Q: What is the target, and where does the binder sit?

A: It is a YdhG-like domain-containing protein from Pseudomonadota, possibly just one domain of it. The binder, an antibody Fv, covers a site formed by an N-terminal helix, several strands and neighboring loops. Every structure and outcome here is computed, and none is a laboratory measurement.

Q: The target sequence is: MTSQRIHDLLSDIRLTSETHFQLVSQLRALIQTTVPGATDEVKYGGFLFSADGVPFCGVFAYSAHVSLEFGHGAAMPDPHHVLQGSGKLRRHIKLSSVDDIAHQHVALYIPLALEAARRA

The starting heavy and light chains are: VH: QITLKESGPTLVKPTQTLTLTCTVSGFLLKEYDINWIRQPPGKALEWLGVIEGIGFTLYNAAFMSRLTITKDNSKNQVVLTMNNMDPVDTATYYCARDIELGFEYGLDYWGQGTLVTVSS VL: DIQMTQSPSSLSASVGDRVTITCKASQDKRYEVAWYQQKPGKAPKLLIYDNSKRHTGVPDRFSGSGYGTDFTFTISSLQPEDIATYFCQQIRRMTSTFGQGTKLEIK

Here is the predicted structure of the unmutated complex.
Amino acid sequence: MTSQRIHDLLSDIRLTSETHFQLVSQLRALIQTTVPGATDEVKYGGFLFSADGVPFCGVFAYSAHVSLEFGHGAAMPDPHHVLQGSGKLRRHIKLSSVDDIAHQHVALYIPLALEAARRA
Amino acid sequence: QITLKESGPTLVKPTQTLTLTCTVSGFLLKEYDINWIRQPPGKALEWLGVIEGIGFTLYNAAFMSRLTITKDNSKNQVVLTMNNMDPVDTATYYCARDIELGFEYGLDYWGQGTLVTVSS
Amino acid sequence: DIQMTQSPSSLSASVGDRVTITCKASQDKRYEVAWYQQKPGKAPKLLIYDNSKRHTGVPDRFSGSGYGTDFTFTISSLQPEDIATYFCQQIRRMTSTFGQGTKLEIK
């Protein structure tokens, strides 16, 4: 069930944008490498990642971009000033191409997101 | 106490522009997304659009050619502007706040609504 | 475009009855559903969000469930104050669509 929904959503994304598919696939791989044992599920229209039952980030493909979203982003350090959003808790990083993963320092923010979510 | 209140004209002539103001209290407007929803008499709720805490807007595609949402955080006000009103736009107009809980969405507080009648 | 279809459109039940309302999405966008209660002349009130989570202060006789395109709202034991129209909403950060509503009356 969960594995089938992940496959189906990836297929839907690829049909609309090969660029977004590659970006989502690389973000998923990076999150799972950075947080060994992280699980993902299809929720909220995208991919929600959890460690030990604690959701800490999500990957969402929109029509014009991909968003890496943090439910507790307001509590995260932001050393490179790449976090967007102004809600009470939520922050995100907007990505348009695979190169943005490095340019926006995504690998740094994944552990920060996990730490912020665990403290909540 | 969290409140939202809609104000503006209750009668508008066809082709005129409607301007409604949502005045909020009990929370920081810059931290929450504010939605506009309408309900024609005896009919279903219709989502019109949202303004995010940082000022970005998203509109229902059916209305986006004639709809503008703006805000003034210092006045605790969100303003709906809808051009070229028609009798089919007769409805009760609501503003509502989005819940700010991690990844979840829901309209947790609503204004009482204001009925706008479009008639010659 | 996504449509949310509620069933039934109206329903009469007795105090103490179990009431079930369904909401079906026209396609699976992988979005969650919220449920609202609207009493006559009043604004909607949030009852359930994220398919199954009760909002603060909502009595536990109200519950929700669902997955994919099929969502269910239940009142386990109907009370006189539950007379209202109930709406589902498929909600996401960028767009939302409401169901047409279910009017609930007491016999």

How are the variants numbered and compared?

A: Numbering runs sequentially along each chain, without an antibody scheme. Each trial alters the working design, the best so far, and is judged against it.

Q: Trial 1 makes heavy F103G and Y105G in CDR-H3. Heavy Phe103 lies against target Tyr44, Leu48, Cys57 and Glu69 through Gly71, and heavy Tyr105 against target Arg90. How would you characterize the binding outcome?

A: Severely impaired, by prediction, so both aromatics stay. The variant cannot be placed reliably on the target, leaving no new contacts to describe. Glycine removes the rings and probably loosens the loop, though this trial cannot divide the blame.

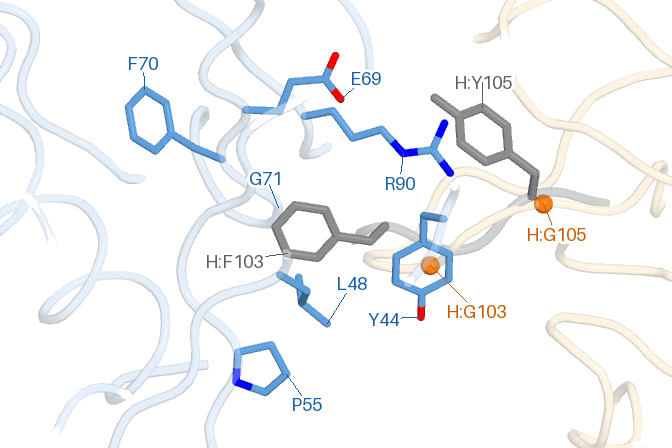
Heavy F103G and Y105G, laid onto the earlier pose near target Tyr44, Leu48, Phe70 and Arg90, with old side chains gray, new ones orange and target residues blue. Throughout, dashed lines are the polar contacts of just the one model drawn; some don't hold up in repeat predictions, and the text doesn't count them.

Q: Trial 2 makes heavy G53D in CDR-H2, where the glycine only grazes target Ser86. Is binding preserved?

A: Preserved and improved, in the prediction. Heavy Asp53 rests against target Ser86 and Gly87 and hydrogen-bonds to their backbone. A short hydrogen-bond acceptor probably suits this glycine-rich loop, whose backbone is easy to reach. G53D joins the working design.

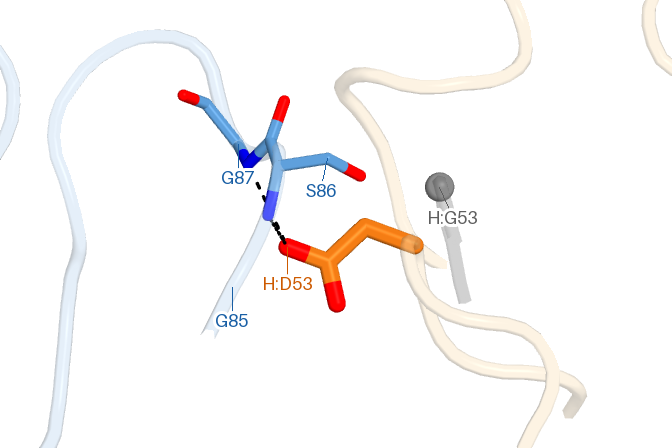
Heavy G53D beside target Gly85, Ser86 and Gly87.

Q: Trial 3 makes heavy E100S in CDR-H3. The glutamate touches target Lys88, hydrogen-bonds to the backbone of Leu89 and Arg90, and forms a salt bridge with Arg90. Does the substitution raise, lower or preserve binding?

A: It lowers predicted binding sharply. Heavy Ser100 merely brushes target Lys88 and Leu89, and heavy Asp53 loses a hydrogen bond to target Ser86. Serine seems to lack the reach and charge to hold this basic loop, so the glutamate stays.

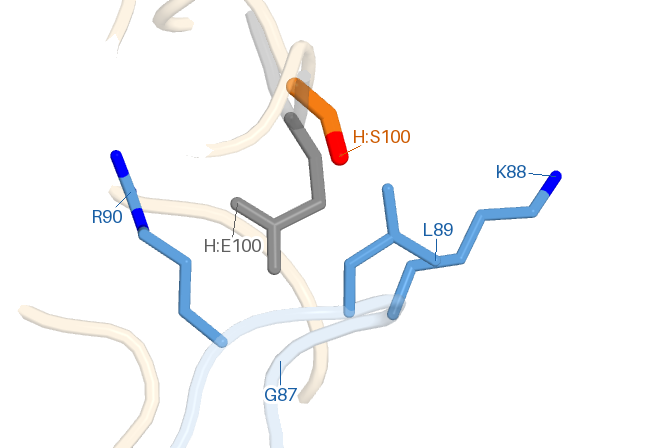
Heavy E100S with target Gly87, Lys88, Leu89 and Arg90.

Q: Trial 4 combines light D50V and R92M. Light Asp50, in CDR-L2, pairs with target Lys43 and hydrogen-bonds to Tyr44. Light Arg92, in CDR-L3, pairs with target Glu69, touches Phe60, and hydrogen-bonds to Tyr62 and the Tyr44 backbone. Is recognition compromised?

A: Yes, modelled recognition is compromised, and neither is kept. Light Val50 has only glancing contact with target Tyr44, and light Met92 with target Tyr44 and Gly45. Losing salt bridges and hydrogen bonds is the likely cost, but either substitution could be responsible.

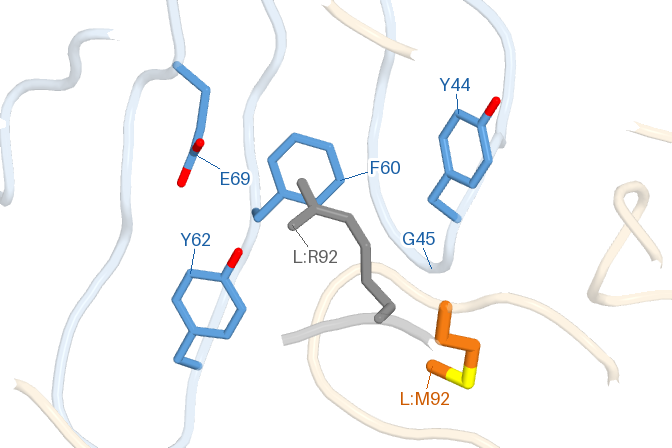
Light R92M with target Tyr44, Gly45, Phe60, Tyr62 and Glu69.

Q: Trial 5 makes light R30Y in CDR-L1. The arginine pairs with target Asp12, touches Leu9 and Val42, shares a backbone hydrogen bond with Gly45, and lies near Arg5. Is this likely to strengthen binding?

A: Yes, stronger binding is predicted, and R30Y is carried forward. Light Tyr30 nestles against target Asp8, Leu9 and Val42, hydrogen-bonding to Asp12 and the backbone of Asp8 and Leu9. Its own backbone bonds to target Tyr44 and Gly45. A closer fit to the helix and relief from repulsion by target Arg5 probably outweigh the lost salt bridge.

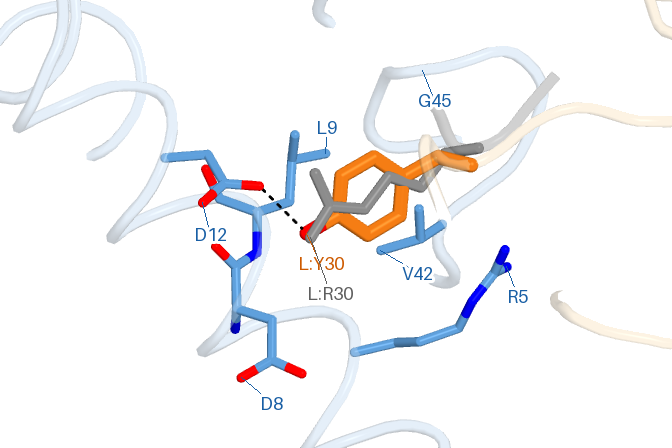
Light R30Y among target Arg5, Asp8, Leu9, Asp12, Val42 and Gly45.

Q: Trial 6 combines light Y31N and R92G. Light Tyr31, in CDR-L1, scarcely reaches target Arg5, and light Arg92 now rests against target Tyr44 and Gly45. Is this variant an improvement?

A: No, computed binding is neither better nor worse, and the working design stands. Light Asn31 grazes target Arg5, light Gly92 grazes target Tyr44, and some heavy-chain contacts with the target's Ser86 to Lys88 stretch disappear. Light Arg92 already lacks its earlier salt bridge in the working design, which may explain why its removal is tolerated here.

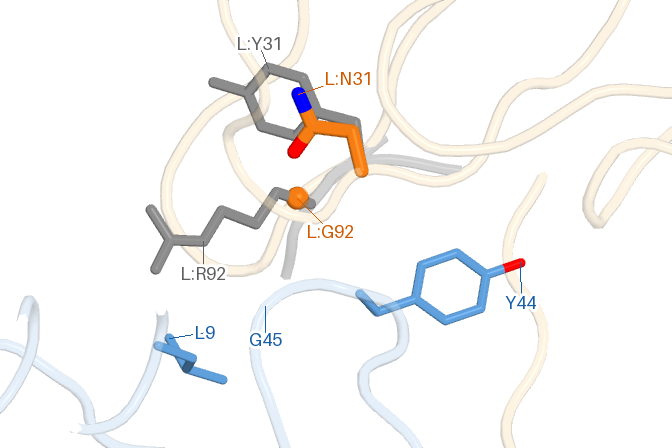
Light R92G and Y31N with target Leu9, Tyr44 and Gly45.

Q: Trial 7 makes heavy Y105L. The tyrosine contacts target Tyr44 and Arg90, and its backbone hydrogen-bonds to Tyr44. What is the binding outcome?

A: Unchanged, as modelled, so the tyrosine stays. Heavy Leu105 makes no lasting target contact, while heavy Phe103 picks up target Phe60 and Glu69. The tyrosine ring appears dispensable. That points toward heavy Phe103 as the costly loss in trial 1, although glycine at heavy 105 could do harm that leucine does not.

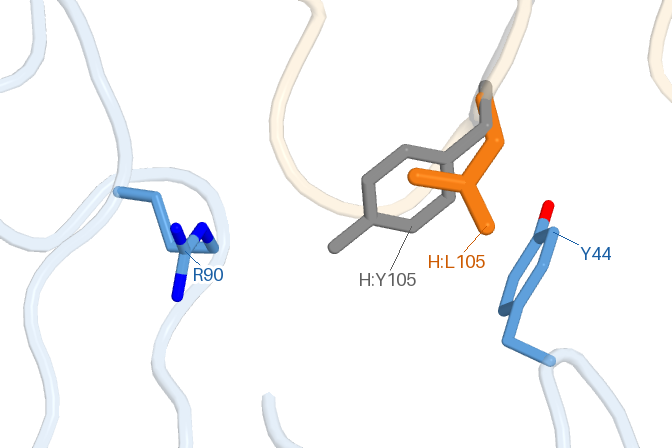
Heavy Y105L with target Tyr44 and Arg90.

Q: Trial 8 combines heavy E52R and I54D in CDR-H2. Heavy Glu52 has no consistent partner on the target, and heavy Ile54 touches target Gly85. Does this variant preserve binding?

A: Predicted binding is preserved and greatly improved, and both enter the working design. Heavy Arg52 lies against target Tyr62 and hydrogen-bonds to it. Heavy Asp54 hydrogen-bonds to target His92 and forms a salt bridge with Lys94. Nearby, heavy Phe56 and Leu58 now meet target Tyr62, with the phenylalanine also reaching target His65. The gain probably comes from extending the interface through complementary polar groups, but neither substitution can be credited alone.

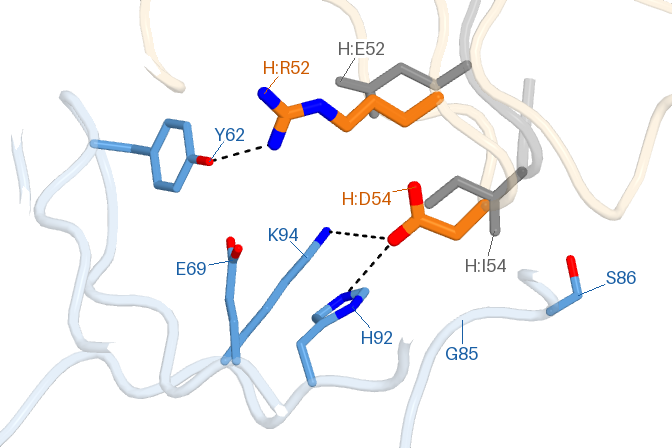
Heavy I54D and E52R with target Tyr62, Glu69, Gly85, His92 and Lys94.

Q: Trial 9 makes light M94N in CDR-L3, where the methionine touches target Gly45 and Tyr62. Is binding raised, lowered or preserved?

A: Preserved, according to the prediction. Light Asn94 still meets target Tyr62, and heavy Arg52 gains a salt bridge to target Glu69. A hydrophobic side chain seems unnecessary here, but the working design keeps methionine.

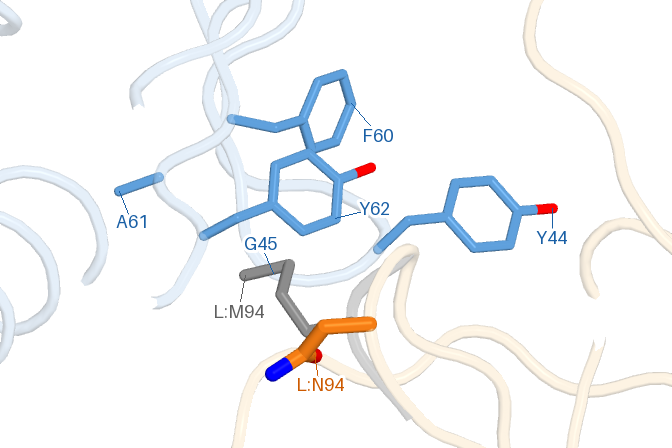
Light M94N with target Tyr44, Gly45, Phe60, Ala61 and Tyr62.

Q: Trial 10 combines heavy F56Y and light R93S. Heavy Phe56 touches target Tyr62 and His65. Light Arg93, in CDR-L3, pairs with target Glu69, contacts Phe60, shares a backbone hydrogen bond with Tyr44, and sits near Arg90. Does the pair compromise recognition?

A: Yes, recognition is predicted to suffer, so both are dropped. Heavy Tyr56 retains only target His65. Light Ser93 keeps the backbone bond and touches target Tyr62, but loses Phe60 and Glu69. Heavy Arg52 trades its hydrogen bond to target Tyr62 for a salt bridge with Glu69. Disturbing this shared patch probably explains the decline, with each substitution's part unresolved.

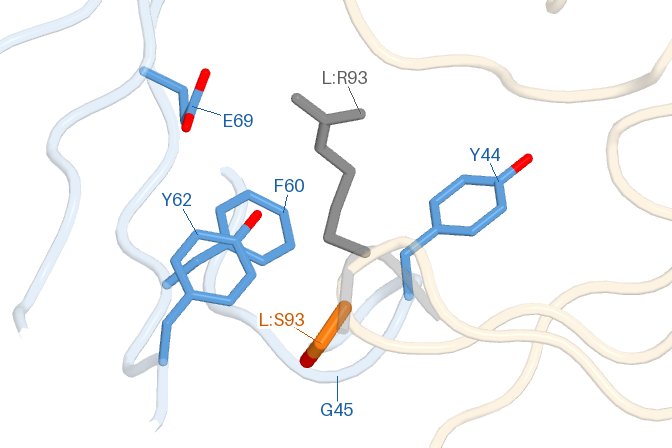
Light R93S with target Tyr44, Gly45, Phe60, Tyr62 and Glu69.

Q: Trial 11 combines heavy E104S and light M94D. Heavy Glu104, in CDR-H3, hydrogen-bonds through its backbone to target Arg90, and light Met94 touches target Gly45 and Tyr62. Is stronger binding likely?

A: No, the pair is expected to be neutral and is not adopted. Heavy Ser104 makes the same backbone bond, and light Asp94 still touches target Tyr62. Neither of those contacts appears to need the original side chain.

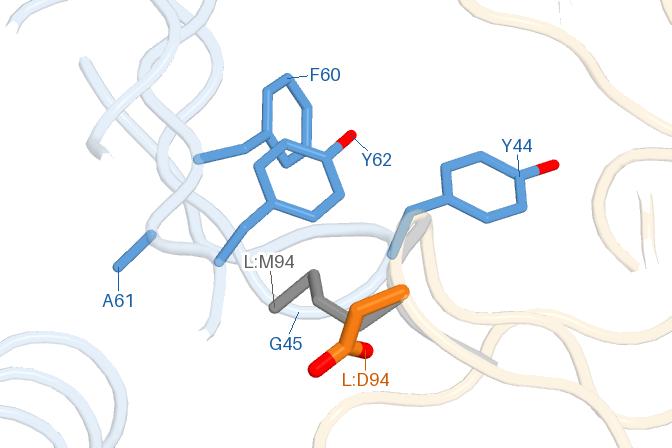
Light M94D with target Tyr44, Gly45, Phe60, Ala61 and Tyr62.

Q: Trial 12 makes heavy K30Q in CDR-H1, where the lysine's backbone hydrogen-bonds to target Ser86. Does this represent an improvement?

A: No, modelled binding is no better and no worse, and lysine remains. Heavy Gln30 forms the same bond, presumably because the side chain plays no direct part in it.

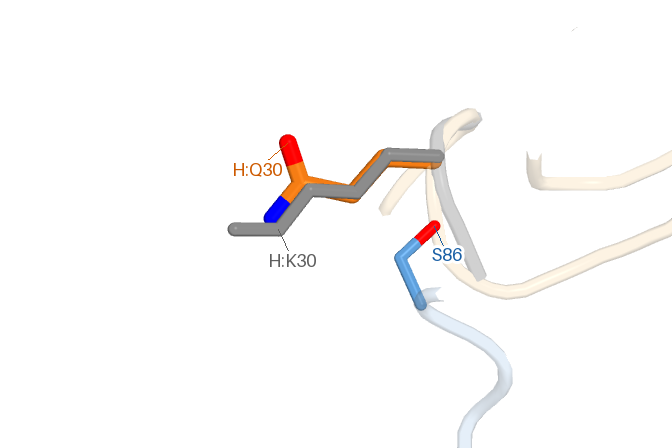
Heavy K30Q beside target Ser86.

Q: Trial 13 makes heavy E31H in CDR-H1. The glutamate lies against target Gly87 and Lys88, sharing a backbone hydrogen bond with the latter. How would you describe the outcome?

A: Predicted binding is unchanged, so glutamate stays. Heavy His31 still touches target Lys88 and bonds instead to the backbone of Ser86. One hydrogen bond may compensate for the other, and a negative charge seems optional here.

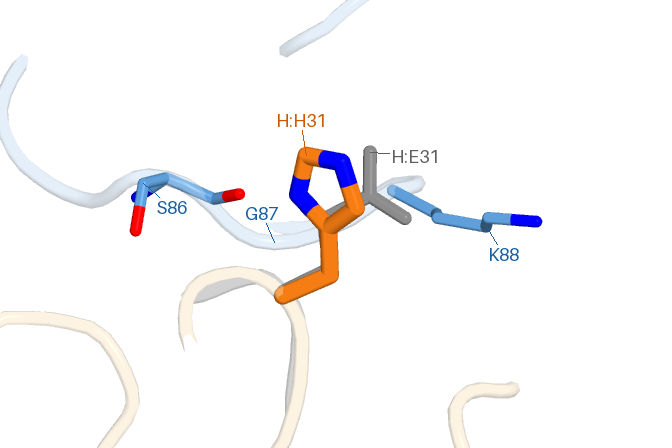
Heavy E31H with target Ser86, Gly87 and Lys88.

Q: Trial 14 makes light Y31Q, where the tyrosine just brushes target Arg5. Does it raise, lower or preserve binding?

A: It preserves computed binding and is not carried forward. Light Gln31 likewise skims target Arg5, and light Lys29 gains a salt bridge to target Asp12 without evident benefit. As with asparagine earlier, the position looks peripheral.

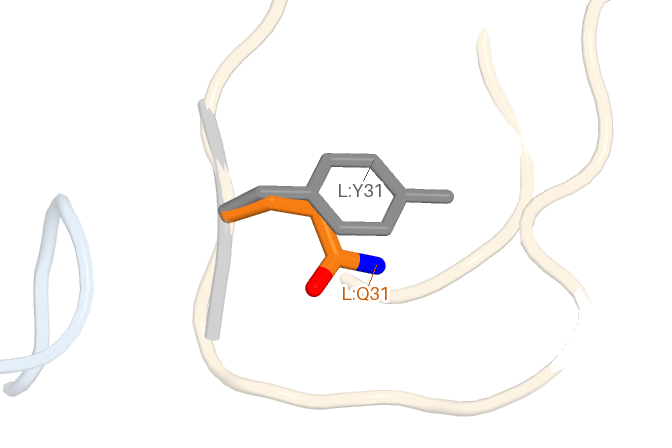
Light Y31Q, with no target residue close enough to be drawn.

Q: Which design is best overall?

A: The one from trial 8, carrying heavy E52R, G53D and I54D with light R30Y. It is predicted to bind far better than the start, and its interface is modelled with confidence.

Its chains are: VH: QITLKESGPTLVKPTQTLTLTCTVSGFLLKEYDINWIRQPPGKALEWLGVIRDDGFTLYNAAFMSRLTITKDNSKNQVVLTMNNMDPVDTATYYCARDIELGFEYGLDYWGQGTLVTVSS VL: DIQMTQSPSSLSASVGDRVTITCKASQDKYYEVAWYQQKPGKAPKLLIYDNSKRHTGVPDRFSGSGYGTDFTFTISSLQPEDIATYFCQQIRRMTSTFGQGTKLEIK

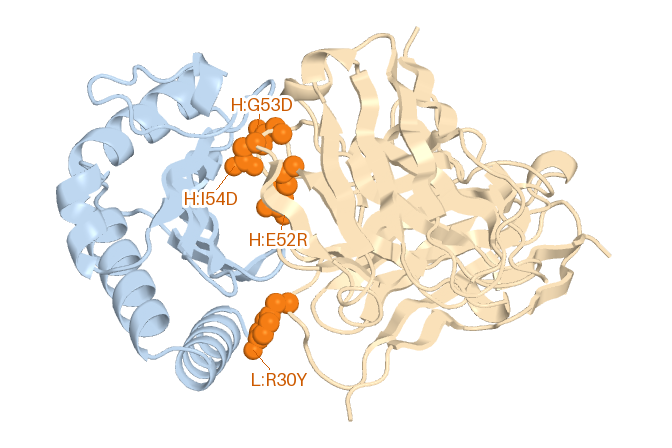
The whole final complex, with the target pale blue, the binder pale orange and side chains that differ from the start as orange spheres.

Q: What does this target want from a binder?

A: The predictions favor acidic side chains along the target's Ser86 to Lys94 stretch: glutamate at heavy 100 for Arg90, and aspartate at heavy 53 for the loop backbone. They favor heavy Asp54 and Arg52 as a pair, the first reaching target His92 and Lys94, the second Tyr62. Aromatics appear to suit light 30, against the helix, and heavy 103, over the strands. Light Asp50, light Arg93 and heavy Phe56 look worth keeping, though the evidence comes from paired substitutions.

Heavy 30, 31 and 104 and light 31 and 94 tolerate the replacements tried. The predictions disfavor stripping both heavy 103 and 105 to glycine, shortening heavy 100 to serine, placing arginine at light 30 near target Arg5, and exchanging the charged partners of target Lys43 and Glu69 together for hydrophobic ones.